Editing a nanobody against Cas5

The starting design is a nanobody modelled against Cas5, a type I-B CRISPR-associated protein from Caldicellulosiruptor. All structures and binding outcomes here are computer predictions, with nothing measured at the bench.

Target sequence: MKVAVFDIKADFGFFGKFYSTSSPITYPFPPFPTIQGMVGAILGLDKKEYLDVLEYGKFRAGIRILTPVKKIRMGINHIDTKEGRWRPIKTKNRQPRTQMRFELLKDPCFRIYATHTSTNVFQKLVEFLQEHKSFFTLSMGLSEFLADFEFVGVFEAFEKDMPDDYVSLCTPIPLSYLDSKADTPLRIEAGKSYFKERMPLYMLRTREVIKYEDVIFEPTGKELLARPSSYVEVQNGENILLF

Starting nanobody: QVQLVESGGGLVQAGDSLRLSCAASGRAGEHDLDGWFRQALGKEREFVAVINLGGDFIYYTDSVKGRFTISRDNAKNTVYLQMNSLKPEDTAVYYCARINALFAPGIDNPNIVDYWGQGTQVTVSS

Modelled complex:
């Protein structure tokens, strides 16, 4: 198969976890649905089109962390002198109480690996990436977090399964992608940090079902030595997981 | 599947207040944002405000900060936009919107909105 590879970066990123009543916090890297939205914005697909065109299974993607995951807390607030209309339901008006502090990614940079079963869709994506072209403004979570991208190339890639030995994987690893029969499917190495994040991987077109999975990642972007049940060997010298 | 119905629009004078309501036929999911966009005559639809299910994430466009307040009542599946200190520049059709934030590289882009209401006219005369 062919894989299009491009890097995306911004000064700030926010992949919000909006399901909580706590302060807004971010995923450490884009969930797969967010990658679908980014590619949809590049291609100029409207909402109906990109859910069908970039459907899970037809469109597959992977991600590599290129810069360390750095989280900061910052007031993206609405409490300046123009913002005085927030009224607590049962309390007197108090201006400072309306500040919202966001957990943001600072200087995020990710490598996106994209493939599609349709040659026409894939070639269209490659053309837009090569021409540095995007139909809609690309951003990282909020429109003020303008993203830029850089086309890396198109590479031949080969699906591999049941590796005889450990593979150095460039991408975060969902636990279900590890060989469940291996004694030590993830090898812990000195000088690496191993973080776990519960990530949404899959959402139905109806938006009613989300498959979550625990994903292991190295927050500085170092490769992980693992025994996956399958992986993709890219002819740029990278071994990846595609979702 | 999800229907969004706006109400509360009307004709007012500059400096007046209005409160818009958006009744939803279905609950917001954990990754949904509900909010408001507006379209002035001859202009593109622009972002106004969004709120999450929990009410702890709120985001406004710059031109309405300090004047507009978004809120919700989850028992009623209803989102509100309290618009104070209205200006003639606020004249527009106001659309309720629901967005799945997981698919959205930018949550204030109208092209990623999953469900739209029919709109309610707000007219602010000087």
């Amino acid at each position: 198969m062919k894989v299009a590879v491009f890097d995306i970066k911004a000064d700030f990123g926010f992949f919000g976890k909006f399901y909580s009543t706590s302060s807004p916090i971010t995923y450490p890297f884009p969930p797969f649905p967010t990658i679908q939205g980014m590619v949809g914005a590049i291609l100029g697909l409207d909402k109906k089109e990109y859910l069908d065109v970039l459907e899970y299974g037809k469109f597959r993607a992977g991600i590599r962390i290129l810069t360390p995951v750095k989280k900061i807390r910052m007031g993206i607030n609405h409490i300046d002198t123009k913002e005085g209309r927030w009224r607590p339901i049962k309390t007197k008006n108090r201006q400072p109480r309306t500040q919202m502090r966001f957990e943001l990614l600072k200087d995020p940079c990710f490598r996106i690996y994209a493939t599609h079963t349709s040659t026409n869709v894939f070639q269209k994506l490659v053309e837009f990436l090569q021409e540095h072209k995007s139909f809609f403004t690309l951003s990282m979570g909020l429109s003020e977090f303008l993203a830029d991208f850089e086309f890396v190339g198109v590479f031949e890639a080969f699906e591999k399964d049941m590796p005889d030995d450990y593979v150095s994987l460039c991408t975060p690893i969902p636990l279900s992608y590890l060989d469940s029969k291996a004694d030590t499917p993830l090898r812990i190495e000195a000088g690496k940090s191993y973080f776990k994040e519960r990530m949404p991987l899959y959402m139905l077109r109806t938006r009613e079902v989300i498959k979550y999975e625990d994903v292991i990642f190295e927050p500085t972007g170092k490769e992980l030595l693992a025994r996956p049940s399958s992986y993709v060997e890219v002819q740029n010298g990278e071994n990846i997981l595609l979702f | 599947q999800v229907q969004l119905v706006e109400s509360g629009g009307g004709l007012v004078q500059a400096g007046d207040s209005l409160r818009l309501s958006c009744a939803a036929s279905g609950r917001a999911g954990e990754h949904d944002l509900d909010g408001w966009f507006r379209q002035a005559l001859g202009k593109e639809r622009e972002f106004v405000a969004v709120i999450n299910l929990g009410g702890d994430f709120i985001y406004y466009t710059d031109s309405v900060k300090g004047r507009f307040t978004i809120s919700r009542d989850n028992a009623k599946n209803t989102v509100y936009l309290q618009m104070n200190s209205l200006k003639p520049e606020d004249t527009a059709v106001y659309y309720c919107a629901r967005i799945n934030a997981l698919f959205a590289p930018g949550i204030d882009n109208p092209n990623i909105v999953d469900y739209w209401g029919q709109g309610t006219q707000v007219t602010v005369s000087s």

Residues are numbered sequentially along each chain, without an antibody numbering scheme. All three binder loops meet the target. CDR1 lies against target Phe18, Tyr19 and Tyr212. CDR2 sets Phe57 among target Phe14, Phe18, Pro24 and Phe102. CDR3 runs past target Pro33 to Gly37 and Ser139 to Ser143, and its Asp114 forms salt bridges with target Lys47 and Arg207.

Should His31 to Asn, in CDR1, be considered a gain-of-binding edit? No, it is predicted to lose binding. The histidine hydrogen-bonds to target Tyr212, and the shorter asparagine may not reach as well. This candidate has no reliable pose, so that explanation is tentative. His31 stays.

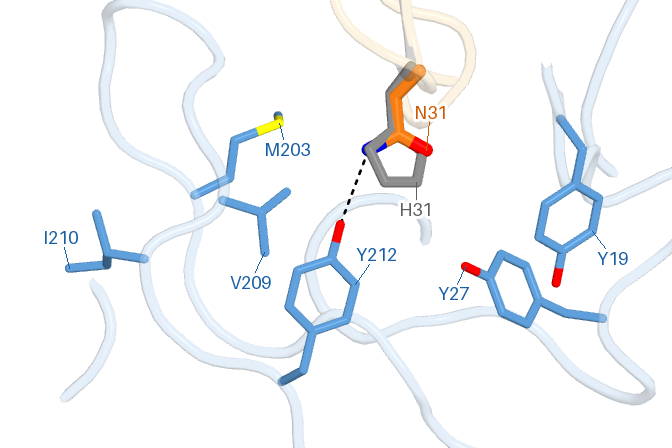
His31 to Asn near target Tyr19 and Tyr212, with the old side chain gray, the new one orange and target residues blue. Each close-up shows one of several predicted models, with close polar atoms joined by dashes; some don't hold up in repeat predictions, and the text doesn't count them.

Does the candidate with Asn100 to Gln, in CDR3, bind more tightly than the starting design? No, its predicted binding is far weaker. Asn100 rests against target Met203 and Arg207. Glutamine keeps the amide but adds a methylene, which may be too much for this spot, although its placement is too uncertain to show a clash. Asn100 stays.

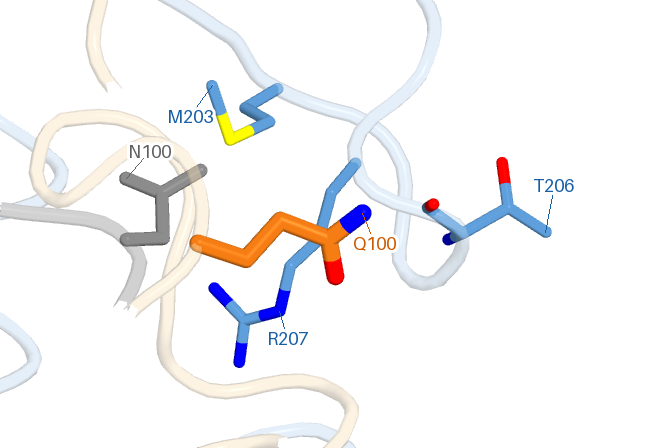
Asn100 to Gln near target Met203 and Arg207, with the variant laid onto the earlier design's pose.

If Phe103 to Gly were made in CDR3, would binding suffer? No, it is predicted to improve greatly. The ring lies against target Pro33, Gln36, Tyr50, Leu51, Met203 and Arg207, whereas glycine only grazes the area. The pose shifts, and binder Leu102 gains packing on target Met203. There are costs: binder Phe57 leaves target Phe14, binder Tyr59 leaves target Leu142 and Glu144, and binder Asp108 approaches the like charge of that glutamate. The contacts alone do not explain the gain, but removing the ring may let the loop settle more comfortably. This becomes the best design so far.

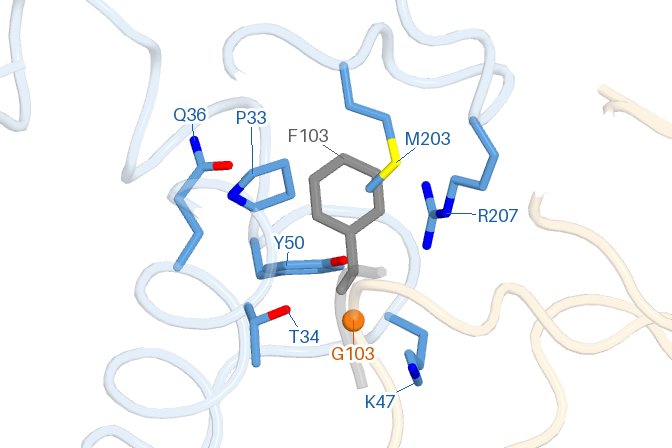
Phe103 to Gly near target Pro33, Gln36, Tyr50 and Met203.

What is the effect of Tyr59 to Arg in CDR2 together with Asp108 to Tyr in CDR3? It is very unfavourable for predicted binding. Tyr59, which now leans on target Trp86, gives way to an arginine against target Ile76 and Phe102. Tyr108 removes the like-charge pairing, packs against target Ser143 and Glu144, and hydrogen-bonds to Ser143 through the backbone. A positive charge among hydrophobic residues could be costly, as could the bulk at 108, but the effects cannot be separated. Neither edit is kept.

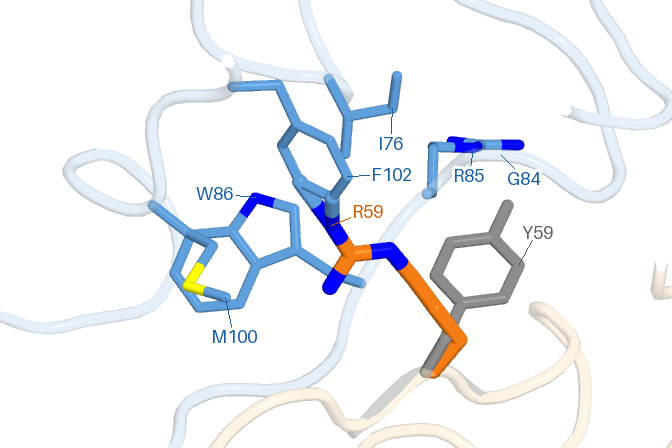
Tyr59 to Arg near target Ile76, Trp86 and Phe102, with the old binder laid onto the new pose.

Determine whether binding rises after Tyr59 to Phe alone. No, the prediction stays about flat. The ring loses its hydroxyl and trades target Trp86 for target Phe102. One aromatic neighbour apparently serves as well as the other, and the hydroxyl seems to add little in this pose. Tyr59 is retained.

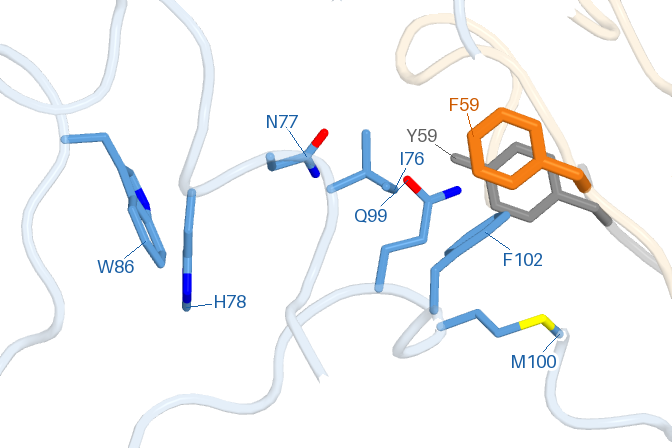
Tyr59 to Phe near target Trp86 and Phe102.

Do Asp56 to Asn in CDR2 and Asn111 to His in CDR3 make a gain-of-binding candidate? Yes, it gains predicted binding. Asp56 only brushes target Ser20 to Ser22, while Asn56 hydrogen-bonds to the backbone of both serines and packs against Thr21. Unlike a carboxylate, an amide can donate hydrogen bonds, which may suit this exposed backbone. Position 111 goes from skimming target Lys47 to resting on target Phe136.

The pose also shifts. Binder Glu30 regains its backbone hydrogen bond with target Tyr19, binder Tyr59 bonds to target Glu144 again, binder Lys65 meets target Ile79, and binder Asp108 escapes the like-charge pairing. Neither edit can take the credit alone, and both are carried forward.

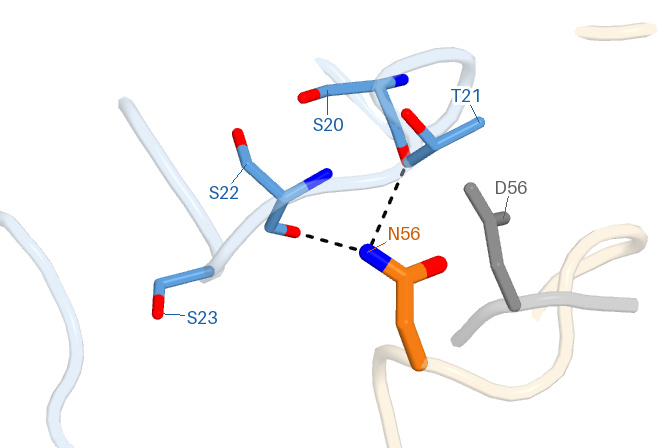
Asp56 to Asn beside target Ser20, Thr21 and Ser22.

With Ile112 to Phe in CDR3, does the candidate bind more tightly than the best design so far? Yes, much more tightly, by prediction. Isoleucine makes only glancing contact with target Lys47, whereas phenylalanine packs against target Ala41 and Phe136. The larger ring probably covers a hydrophobic patch that isoleucine cannot reach. Phe112 joins the best design so far.

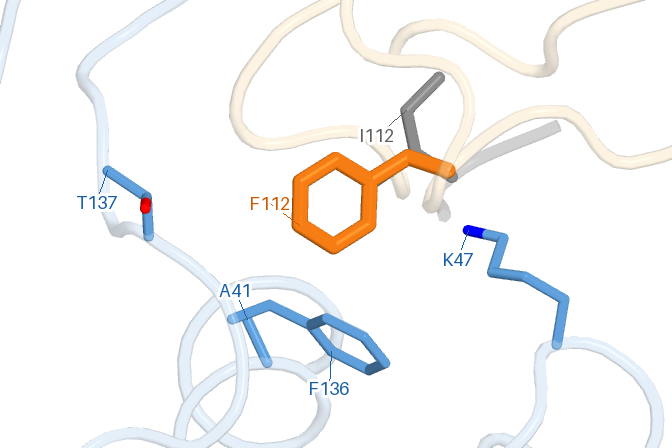
Ile112 to Phe near target Ala41, Lys47 and Phe136.

Would binding suffer if Leu33 to Tyr in CDR1 were combined with Pro105 to Thr in CDR3? Yes, it is expected to suffer. Leu33 sits against target Phe18, but tyrosine gives that up and scarcely reaches target Phe14. Thr105 keeps proline's backbone hydrogen bonds to target Ser139 and Gly141 and its contact with Met38, but loses Gly37. Although binder Gly106 gains a bond to target Ser139, binder Glu30, His31 and Asn52 lose interactions with target Phe18 and Tyr19. Disturbing that patch may explain the decline, though either edit could contribute. Both are dropped.

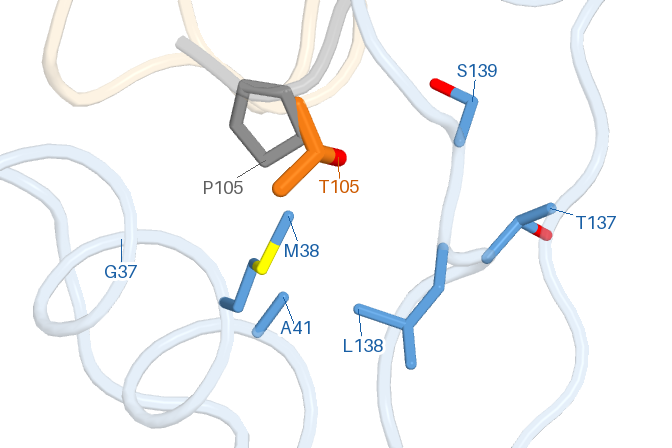
Pro105 to Thr near target Gly37, Met38 and Ser139.

How does Tyr59 to Leu affect binding? Predicted binding is essentially unaltered. Tyrosine now packs against target Ile76 and Leu142 and hydrogen-bonds to target Glu144. Leucine loses that bond and only skims the hydrophobic surface. Together with the phenylalanine result, this suggests that these contacts contribute little. Tyr59 stays.

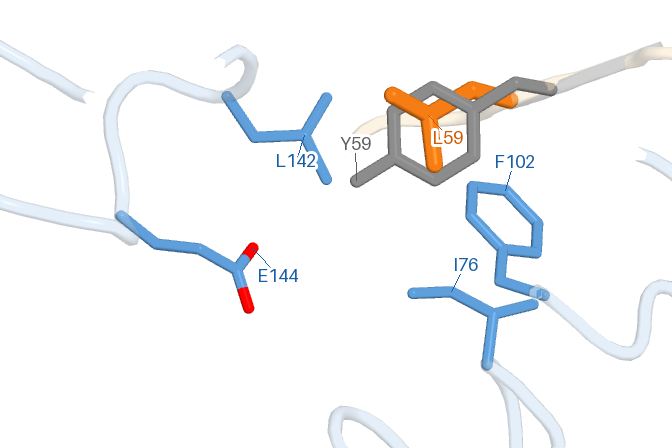
Tyr59 to Leu near target Ile76, Leu142 and Glu144.

Determine whether binding rises after His31 to Asn together with Pro105 to Gly. No, it falls in the prediction. Asn31 loses histidine's packing on target Tyr19 and its hydrogen bond to target Tyr212. Gly105 preserves the backbone bonds but no longer covers target Gly37 and Met38, and it may loosen the loop. Since Asn31 was already unfavourable alone, any cost of the glycine remains uncertain. Neither is kept.

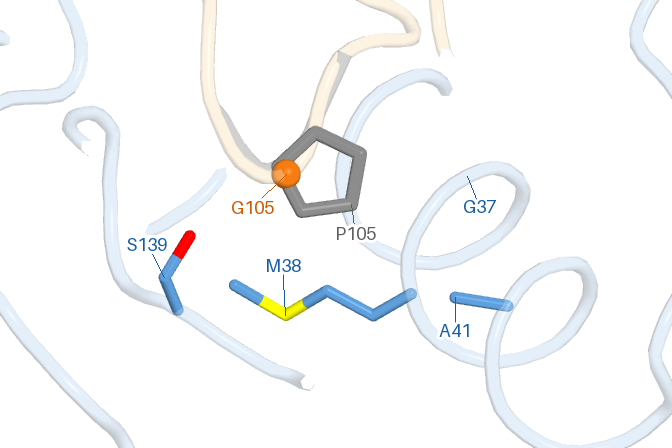
Pro105 to Gly near target Gly37, Met38 and Ser139.

Should Gly103 to Phe with His111 to Glu, both in CDR3, count as a gain of binding? No, the model predicts a loss. Gly103 by now makes a backbone hydrogen bond to target Lys47. The restored ring gives this up for packing on target Pro33, Gln36, Leu51 and Met203. Glu111 still lies against target Phe136, while binder Asn52 loses packing on target Phe18. The result fits the earlier preference for glycine, though a negative charge beside an aromatic ring may also hurt. Both edits are set aside.

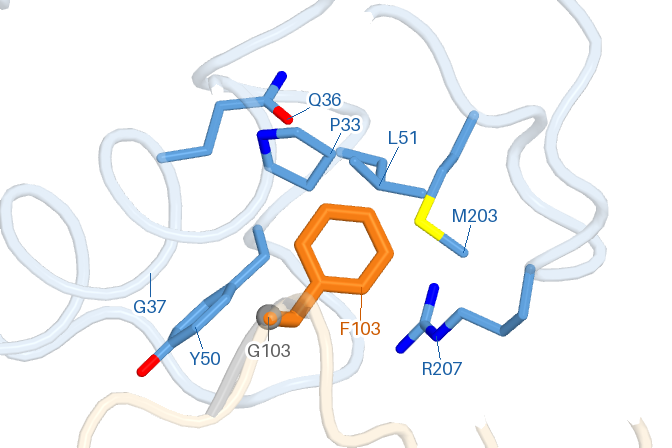
Gly103 to Phe near target Pro33, Gln36, Leu51 and Met203.

Does a candidate with Leu33 to Met and Gly103 to Asp bind more tightly than the best design so far? No, it is modelled to bind less tightly. Methionine preserves the contact with target Phe18. Aspartate replaces glycine's backbone bond with salt bridges to target Lys47 and Arg207, a hydrogen bond to Tyr50, and packing on Pro33, Tyr50 and Met203. These attractive contacts do not explain the loss. Burying a charge or giving up glycine's flexibility might outweigh them, and the methionine could share the cost. Neither is adopted.

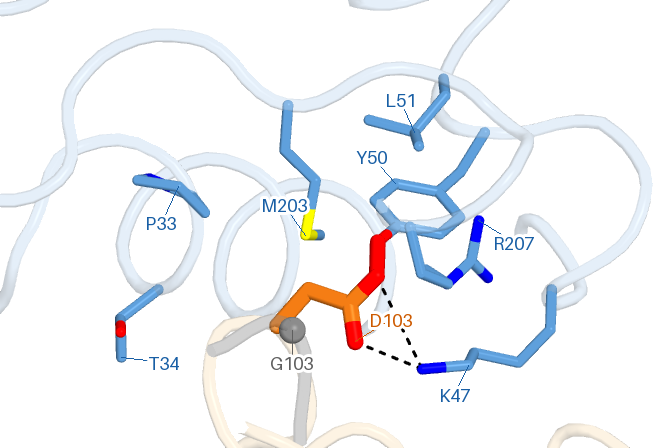
Gly103 to Asp near target Lys47, Tyr50 and Arg207.

If Asp108 to Tyr and Asp114 to Tyr were both made in CDR3, would binding suffer? Yes, predicted binding would suffer badly. Tyr108 stays against target Ser143 but keeps only backbone hydrogen bonding there. Tyr114 rests on target Arg207 without aspartate's salt bridges to that residue and Lys47. Binder Tyr59 also loses target Leu142, and binder Gly103 and Pro105 lose backbone bonds to target Lys47 and Ser139, respectively. The carboxylates probably help hold the loop in place, though neither is tested alone. Both aspartates stay.

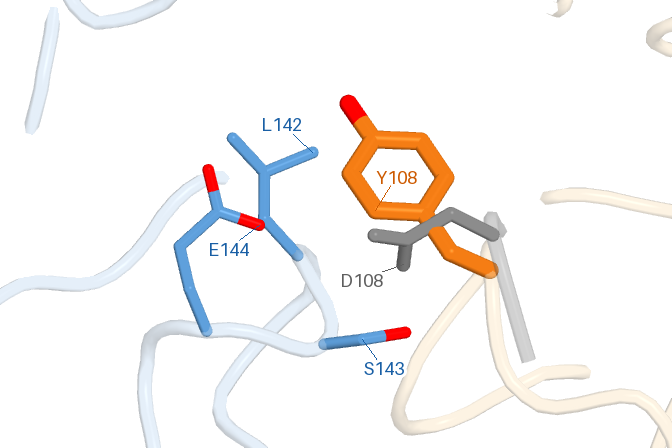
Asp108 to Tyr near target Leu142, Ser143 and Glu144.

Characterise the effect of Tyr115 to Leu, at the end of CDR3. It is neutral, with predicted binding about the same. Tyrosine merely brushes target Arg205 and Thr206, and leucine makes no lasting contact. Binder Asn52 loses packing on target Phe18 at no evident cost. Position 115 appears peripheral, and tyrosine is retained.

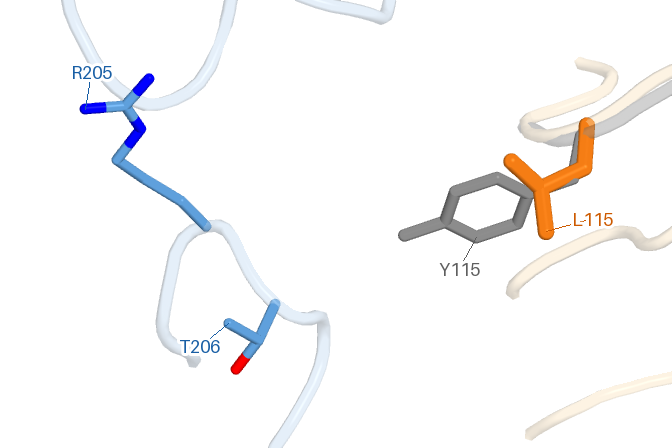
Tyr115 to Leu near target Arg205 and Thr206.

Does binding rise after Ile107 to Leu in CDR3? No, the computed result is roughly level. Both residues hydrogen-bond backbone to backbone with target Gly141 and pack against target Leu142. Leucine also reaches target Phe14 and Phe18, but these additions bring no clear benefit, perhaps because similar hydrophobic bulk does the same job. Ile107 stays.

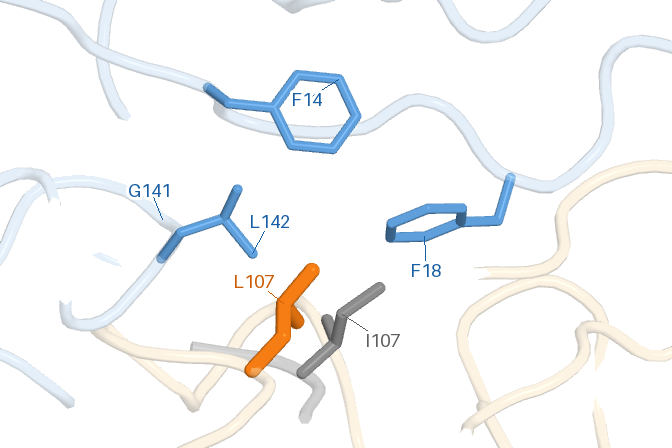
Ile107 to Leu near target Phe14, Phe18, Gly141 and Leu142.

The best design overall carries Asp56 to Asn, Phe103 to Gly, Asn111 to His and Ile112 to Phe. It is predicted to bind far better than the starting design, with a confidently modelled interface.

Final nanobody: QVQLVESGGGLVQAGDSLRLSCAASGRAGEHDLDGWFRQALGKEREFVAVINLGGNFIYYTDSVKGRFTISRDNAKNTVYLQMNSLKPEDTAVYYCARINALGAPGIDNPHFVDYWGQGTQVTVSS

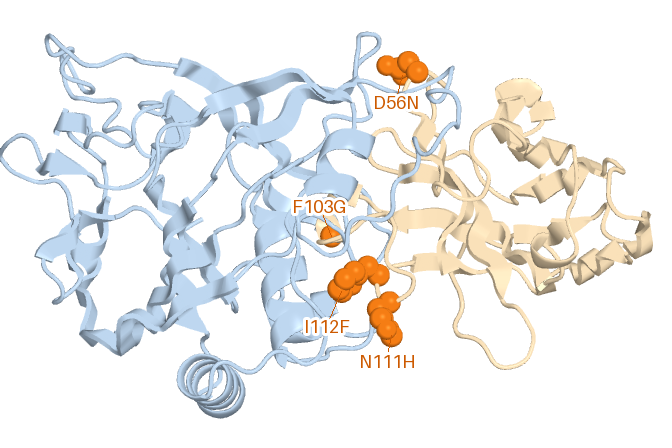
The whole final complex, with the target pale blue, the binder pale orange and side chains that differ from the start as orange spheres.

For this target, the predictions most clearly favor glycine at binder position 103 and an aromatic ring at 112, against target Ala41 and Phe136. They also favor histidine at 31 by target Tyr212 and the short amide of asparagine at 100 by target Met203 and Arg207. Evidence from paired edits supports Asn56 against the target's serine backbone, His111 on target Phe136, Leu33 on target Phe18, Pro105 over target Gly37 and Met38, and aspartates at 108 and 114 facing target Ser143 and the basic Lys47 and Arg207. Binder Phe57 and Leu102 supply hydrophobic packing but are untested, while positions 59, 107 and 115 tolerate the single hydrophobic swaps tried.

The predictions argue against lengthening the side chain at 100, shortening it at 31, or filling position 103 for the sake of more contacts. They also caution against tyrosine at 108 combined with either arginine at 59 or the loss of the carboxylate at 114.